The binder covers a stretch of beta strands and neighboring loops on a DUF3168 domain-containing protein from Bacillaceae. This surface mixes nonpolar side chains with charged and polar ones. All structures and binding outcomes here are computed predictions, and experiments might show something different.

Target sequence: MKGKEGDSLLETDLVNYLKTYQPLNDLIAGRIYPGVLPENGTKPAVAYNEVSAPGHHDIDVSFPRFQFSCFSPKYIEAKQVRKEIENALKRFRGMMGNTRVIQGVVAGKYELYENDTKLHNAIIDIKIIYWE

Starting minibinder, 69 residues: NRKYERGDTVVYLIDKEDLTKDLIRRILKRYGHDGYLEDDIVYVDNDDVYFEKLDDDLYMLKLKKRKRQ

Modelled complex:
């Protein structure tokens, strides 16, 4: 059966796609988490959240913005993880599970150092244009 | 510039270098809308046209085909 499987979310399909992208998983072994990282978890790892969902429109195309925070105690490794997320999503089009994606778009890149946890945080924002 | 279409919905992804007043006017007219581009904003008198800057070099124009009343 094709279509929106009832309540399936783009977010779920997006994360499942990233878990199948081998260059990323060579670095993080599927350690992609909603919102925050598990306490004392293995690094490198990625936390993601939706930064904005555009207001409702009468048109069945949406372009939510997701933020991926790529954590590592090693600066270069954090940036390597972010690069593989970029490689997986930049200009992507096709199916992510049941979601038809028109295009992934890089919306911004940032870098922070998390003093409390001693982790580098390489951040990338991606807009995913897709058919609802 | 790429066009995507499903049912009554049309989406154009427009590179900044190709974004012109003439292009926007032609697209809008093609699908029954009266409008124009000014200062990176598309002006129309309805809720069926959306224009967004996706990044520094890429814009999206999405619209519904407008039928004659």
């Amino acid at each position: 059966m094709k279509g929106k499987e009832g309540d399936s979310l783009l977010e779920t399909d997006l994360v499942n796609y990233l878990k199948t992208y081998q260059p990323l998983n060579d670095l993080i072994a599927g350690r992609i988490y909603p919102g925050v990282l598990p306490e004392n978890g293995t690094k490198p790892a990625v936390a993601y959240n939706e930064v904005s969902a555009p207001g409702h429109h009468d048109i069945d195309v949406s372009f939510p913005r997701f933020q991926f925070s790529c954590f590592s105690p090693k600066y270069i490794e954090a940036k390597q993880v972010r690069k593989e997320i970029e490689n997986a999503l930049k200009r992507f089009r096709g199916m992510m599970g049941n979601t038809r994606v028109i295009q992934g778009v890089v919306a911004g890149k940032y870098e922070l150092y998390e003093n409390d946890t001693k982790l580098h945080n390489a951040i990338i924002d991606i807009k995913i244009i897709y058919w609802e | 510039n790429r066009k995507y279409e499903r049912g009554d919905t049309v989406v154009y992804l427009i590179d900044k270098e190709d974004l012109t007043k003439d292009l926007i006017r032609r697209i809008l007219k093609r699908y029954g809308h009266d409008g124009y581009l000014e200062d990176d904003i598309v002006y129309v008198d309805n809720d069926d046209v959306y224009f967004e800057k996706l990044d520094d070099d890429l814009y999206m124009l999405k619209l519904k085909k407008r039928k004659r009343q």

Each trial modifies the working design, meaning the best design so far.

## Trial 1: R6M+Y50D

The starting design has no reliable placement on the target, so the contacts of its R6 (strand 1) and Y50 (strand 5) are unknown. Does R6M+Y50D leave predicted binding better or worse?

Result: Worse, and the starting design stays. The variant cannot be placed reliably either, so contacts offer no explanation.

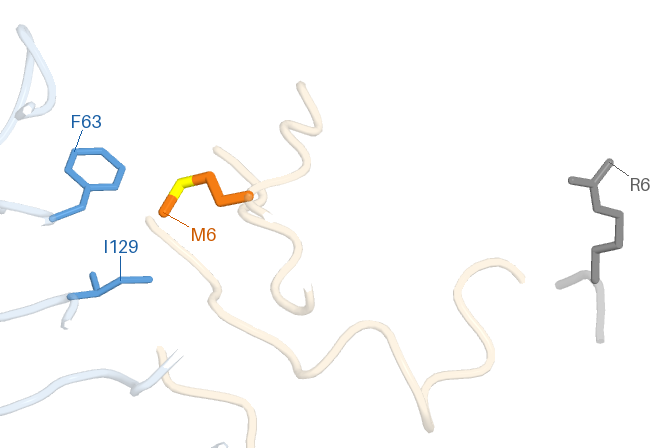
R6M near target F63 and I129, with the old binder laid onto the new pose (old side chain gray, new orange, target residues blue). The close-ups each come from a single predicted structure, whose polar contacts are dashed; the description keeps to bonds found in a majority of the models.

## Trial 2: V44G+D48Q

Binder V44 and D48 are loop residues with no established contacts. Is V44G+D48Q likely to reinforce the interaction?

Result: Yes, it is likely reinforced, and both substitutions carry forward. Q48 rests against target D58, while G44 makes no lasting contact. Removing a negative charge near D58 may help, though this pair cannot separate the two effects.

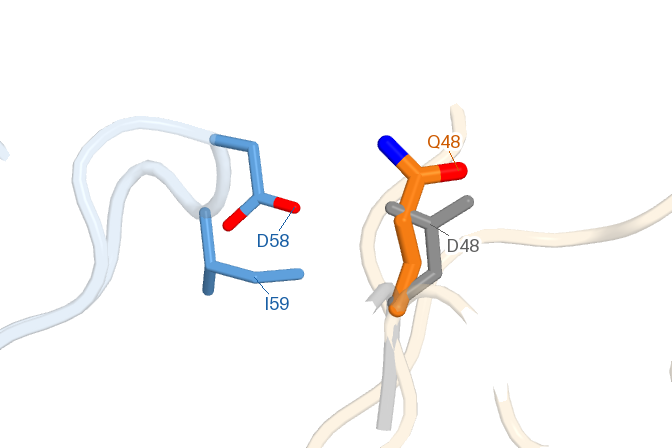
D48Q with target D58 and I59.

## Trial 3: Q48D

Binder Q48 lies against target D58. Does restoring this loop's aspartate with Q48D bring stronger predicted binding?

Result: No, predicted binding weakens, so Q48 stays. D48 puts a negative charge close to target D58, suggesting repulsion. Because G44 is unchanged, this trial isolates a benefit of glutamine over aspartate.

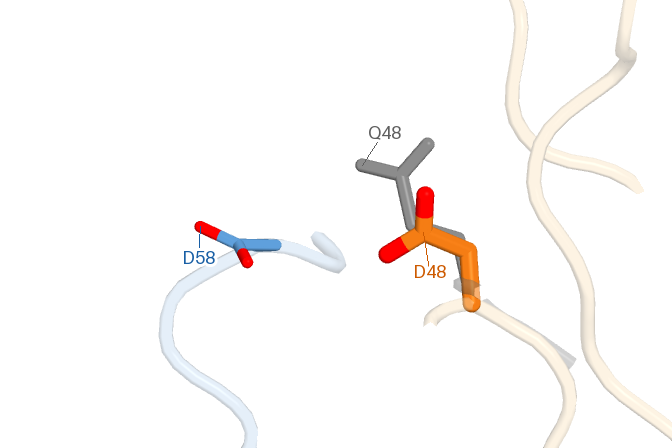
Q48D with target D58.

## Trial 4: L13I+K64E

Binder L13 (strand 2) contacts target Q103 and I129. Binder K64 (strand 6) touches target I59 and forms a salt bridge with D60. Is modelled binding better or worse after L13I+K64E?

Result: Far worse, and both are dropped. The binder loses its reliable placement. Glutamate plausibly turns attraction to D60 into repulsion, but isoleucine's different branching could also spoil the fit.

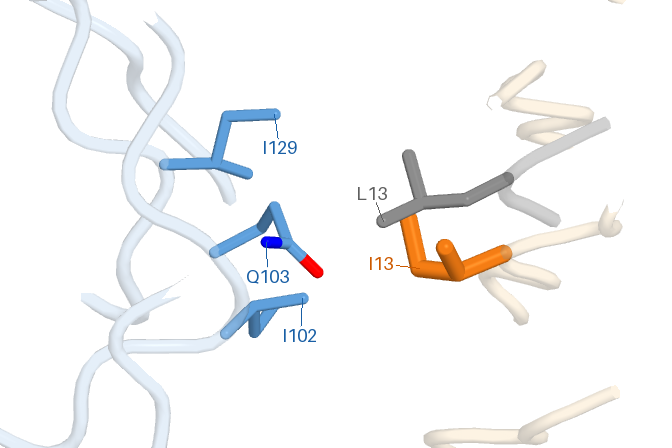
L13I with target I102, Q103 and I129.

## Trial 5: E52L

Binder E52 (strand 5) lies against target F63. Is E52L likely to strengthen the interaction?

Result: No, it is likely undermined, and E52 stays. Leucine might seem a natural partner for an aromatic ring, yet the variant has no dependable bound position. The contacts do not explain why.

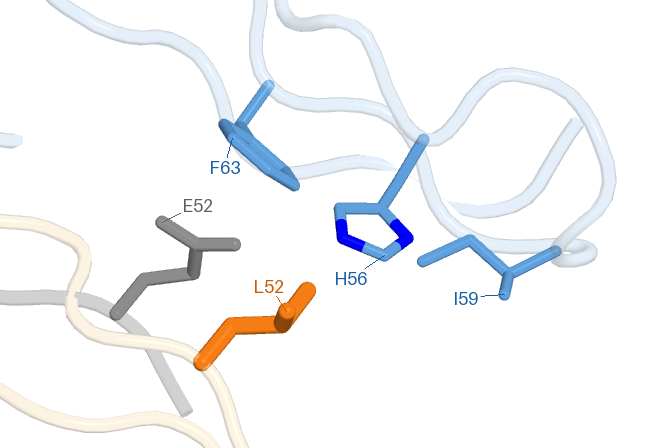
E52L with target H56, I59 and F63.

## Trial 6: R6F+K62N

Binder R6 forms a salt bridge with target D60, lies against W131 and hydrogen-bonds to the E132 backbone. Binder K62 (strand 6) contacts target I59 and V61 and hydrogen-bonds to the V61 backbone. Does R6F+K62N tighten predicted binding?

Result: No, predicted binding weakens greatly, and neither is kept. The binder's placement becomes uncertain. Phenylalanine cannot supply arginine's polar bonds, a plausible cause, although K62N may contribute.

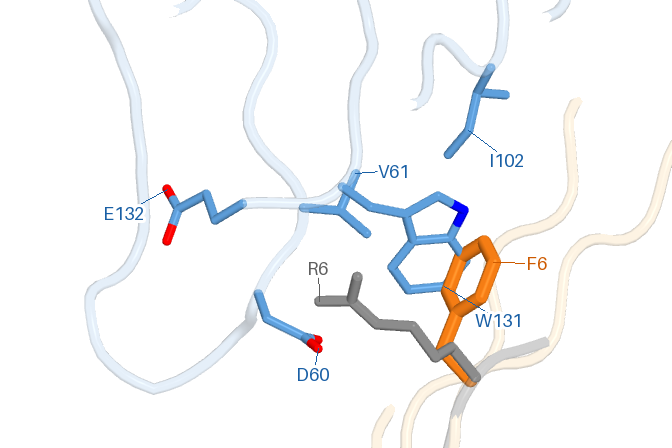
R6F with target D60, V61, I102, W131 and E132, the variant laid onto the earlier design's pose.

## Trial 7: R2K+K62A

Binder R2, in a loop, hydrogen-bonds to target Q103 and sits near the similarly charged R93. Binder K62 contacts target I59 and V61. Does R2K+K62A leave computed binding better or worse?

Result: Neither; it looks about equal, and the working design stands. K2 has no steady partner, and A62 retains only I59. Binder Y4 gains contact with target R93, while binder Y50 trades its I59 contact and D58 hydrogen bond for contact with F63. K62 appears dispensable, perhaps because these shifts compensate.

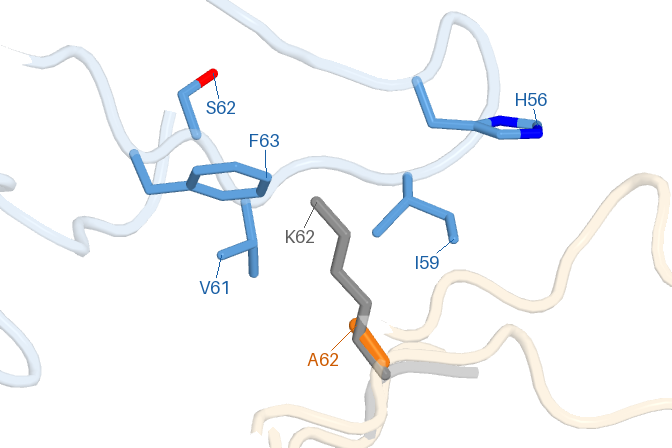
K62A with target H56, I59, V61, S62 and F63.

## Trial 8: D55N

Binder D55 (strand 5) rests against target V105. Is D55N likely to reinforce the interaction?

Result: Yes, a large gain is predicted, and N55 joins the working design. It hydrogen-bonds to the backbone of target V106, although binder L54 loses contact with target I129. Asparagine can donate a hydrogen bond where charged aspartate cannot, and it probably costs less to shield from water beside valine.

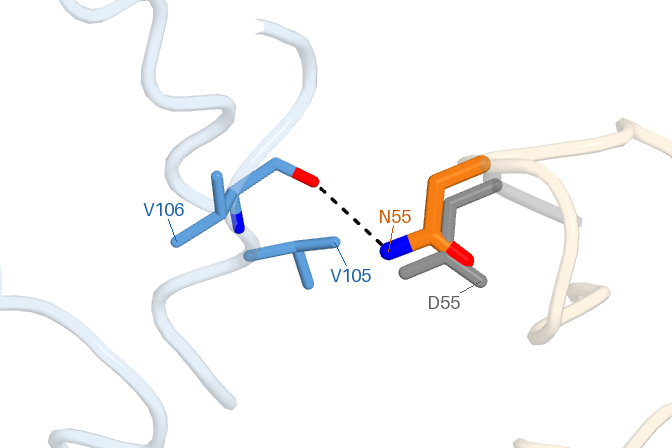
D55N with target V105 and V106.

## Trial 9: D8K+K62A

Binder D8, in a loop, has no regular target partner, while K62 still contacts target I59 and V61. Does D8K+K62A bring stronger predicted binding?

Result: No, predicted binding roughly matches the working design, which stays. K8 makes no lasting contact, and A62 again keeps only I59. Binder V11, L54 and N55 gain contact with target W131, I129 and V105, respectively, while binder D47 and Y50 disengage from target D58. Gains and losses may cancel.

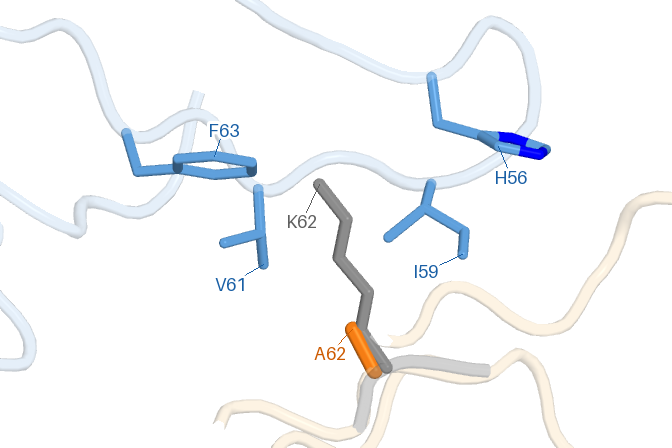
K62A with target H56, I59, V61 and F63.

## Trial 10: M60V+K62Q

On strand 6, binder M60 reaches target F63 and I129, and binder K62 meets target I59 and V61. Is modelled binding better or worse with M60V+K62Q?

Result: Far worse, so both are discarded. V60 keeps F63 but loses I129, and Q62 keeps its packing but loses the hydrogen bond to V61. Since alanine also lost that bond without evident cost, valine's shorter reach is the likelier cause, though it is not isolated.

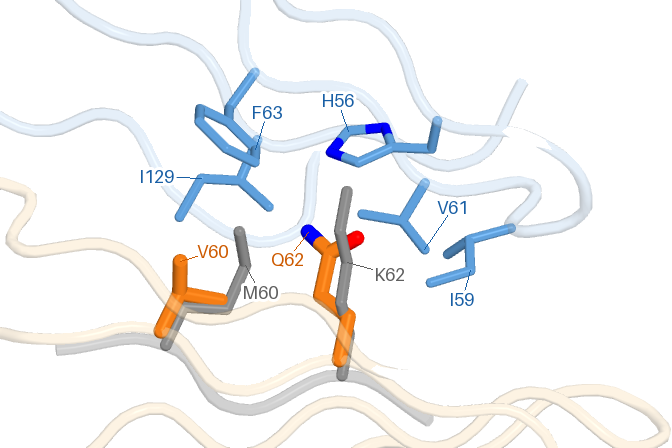
M60V+K62Q with target H56, I59, V61, F63 and I129.

## Trial 11: Y50V

Binder Y50 lies against target H56, D58 and I59 and hydrogen-bonds to D58. Is the interaction likely to be reinforced by Y50V?

Result: No, it is likely left as is, and Y50 stays. Valine retains H56 and I59, suggesting that tyrosine's contact with D58 adds little overall.

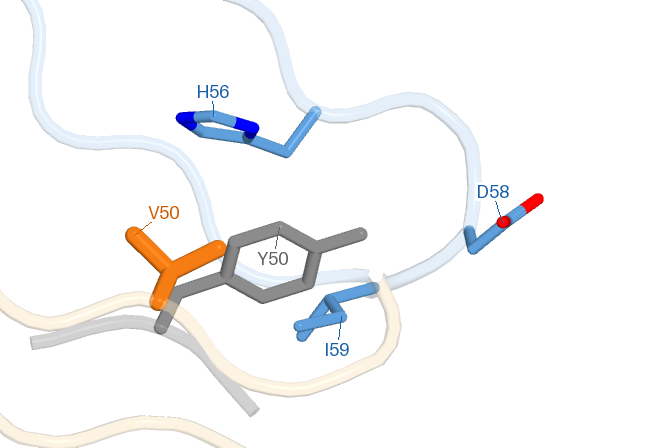
Y50V with target H56, D58 and I59.

## Trial 12: E5F+L54Q

Binder E5 (strand 1) grazes target W131. Binder L54 (strand 5) sits against target F63 and V105 and makes a backbone hydrogen bond to K127. Does E5F+L54Q strengthen computed binding?

Result: No, computed binding weakens sharply, and neither is kept. F5 still only brushes W131. Q54 keeps the backbone bond but loses F63 and V105. A polar amide probably suits this nonpolar patch poorly, though E5F may share the blame.

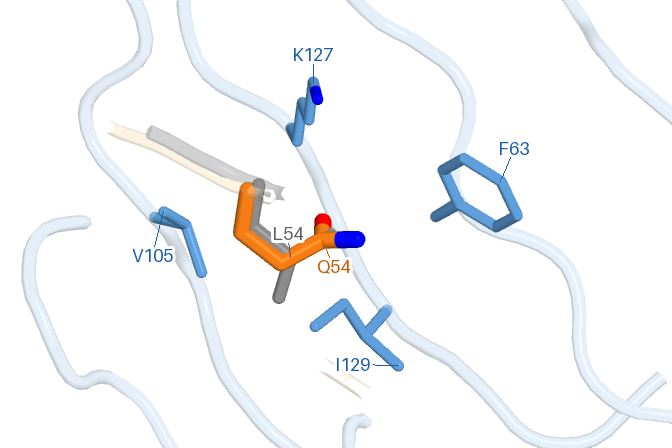
L54Q with target F63, V105, K127 and I129.

## Trial 13: Y4F+Y50S

Binder Y4 (strand 1) contacts target I102, and binder Y50 contacts target H56, D58 and I59. Does Y4F+Y50S leave predicted binding better or worse?

Result: Better, and both carry forward. F4 lies against target R93 as well as I102, while S50 only skims I59. Added packing at position 4 or reduced bulk at position 50 could help, but neither can be credited alone.

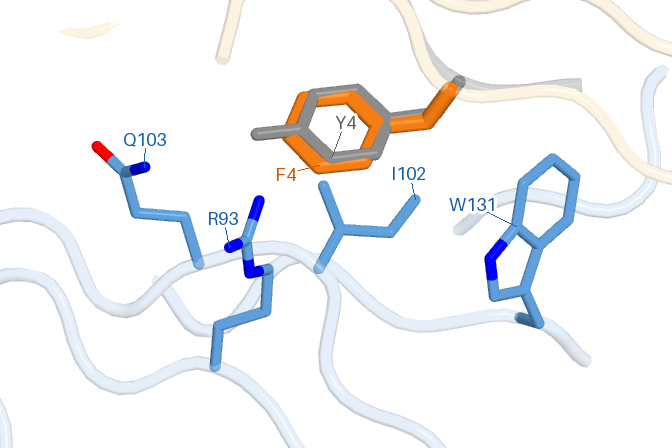
Y4F with target R93, I102, Q103 and W131.

## Trial 14: R2E

In the working design, binder R2 now has no persistent target contact. Is R2E likely to reinforce the interaction?

Result: No, it is likely about unchanged, so R2 stays. E2 does form a salt bridge with target R93, but the cost of ordering and dehydrating a terminal loop may offset it.

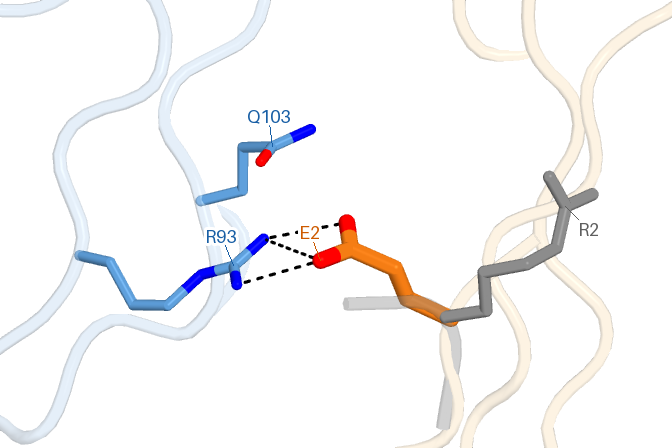
R2E with target R93 and Q103.

## Trial 15: R6G

Binder R6 engages target D60, W131 and the E132 backbone, while sitting near the positive charge of target R100. Does R6G bring stronger predicted binding?

Result: No, predicted binding weakens, and R6 stays. G6 merely grazes W131, although binder K53 gains a backbone hydrogen bond to target K127. Arginine's contacts apparently outweigh any repulsion from R100, consistent with the loss under R6F+K62N. Glycine may also loosen the strand.

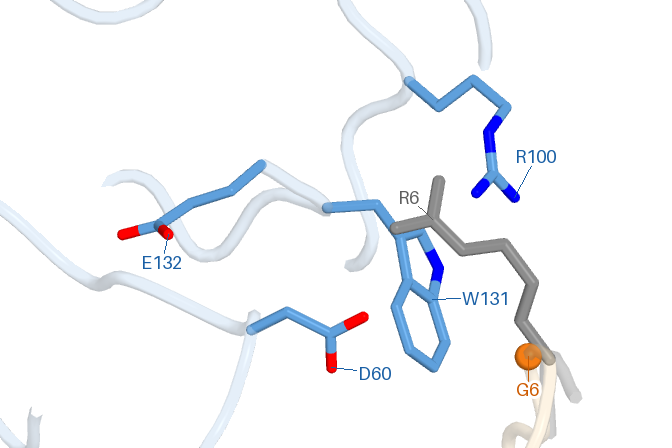
R6G with target D60, R100, W131 and E132.

## Trial 16: F4M

Binder F4 rests against target R93 and I102. Is modelled binding better or worse after F4M?

Result: Neither; it looks about equal, and F4 stays. M4 only brushes target I102 and W131. Binder V11 gains contact with W131, and binder R2 hydrogen-bonds to the I102 backbone while approaching the like-charged R93. The new contacts may make up for the lost ring.

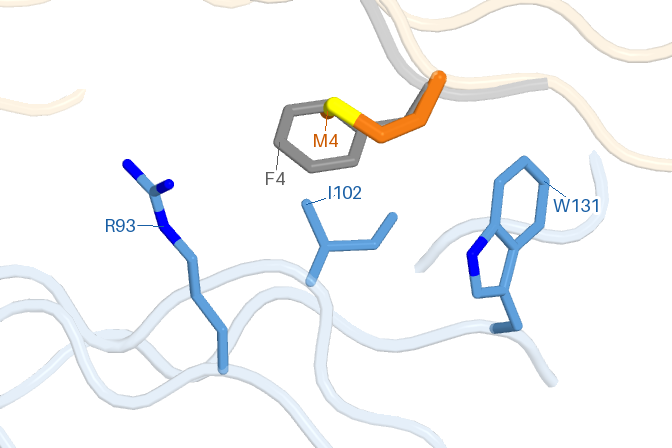
F4M with target R93, I102 and W131.

## What the target wants

The best design overall carries Y4F+V44G+D48Q+Y50S+D55N. It is predicted to bind far better than the starting design, with a confidently modelled interface.

Final sequence: NRKFERGDTVVYLIDKEDLTKDLIRRILKRYGHDGYLEDDIVYGDNDQVSFEKLNDDLYMLKLKKRKRQ

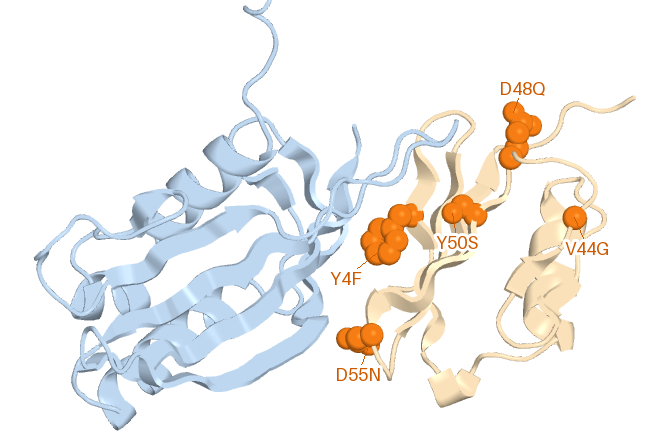
The final complex, with the target pale blue, the binder pale orange and side chains that differ from the start as orange spheres.

The predictions favor nonpolar side chains long enough to cover target F63, V105 and I129, supplied by binder L13, L54, L58 and M60. Around them, they favor positive residues at binder positions 6 and 64 facing target D60, with R6 also lying against W131. The support for L13, L54, M60 and K64 comes from paired substitutions, and L58 is untested.

The clearest predicted gains come from neutral amides replacing aspartates: binder N55 bonds to the target V106 backbone, and Q48 removes a charge near target D58. Glutamate is also preferred to leucine at binder position 52. Positions 2, 4 and 50 accept some variety, and position 62 tolerates alanine.

The predictions argue against adding negative charge beside target D58 or D60, removing binder R6, or putting shorter or polar side chains in place of those covering the nonpolar patch.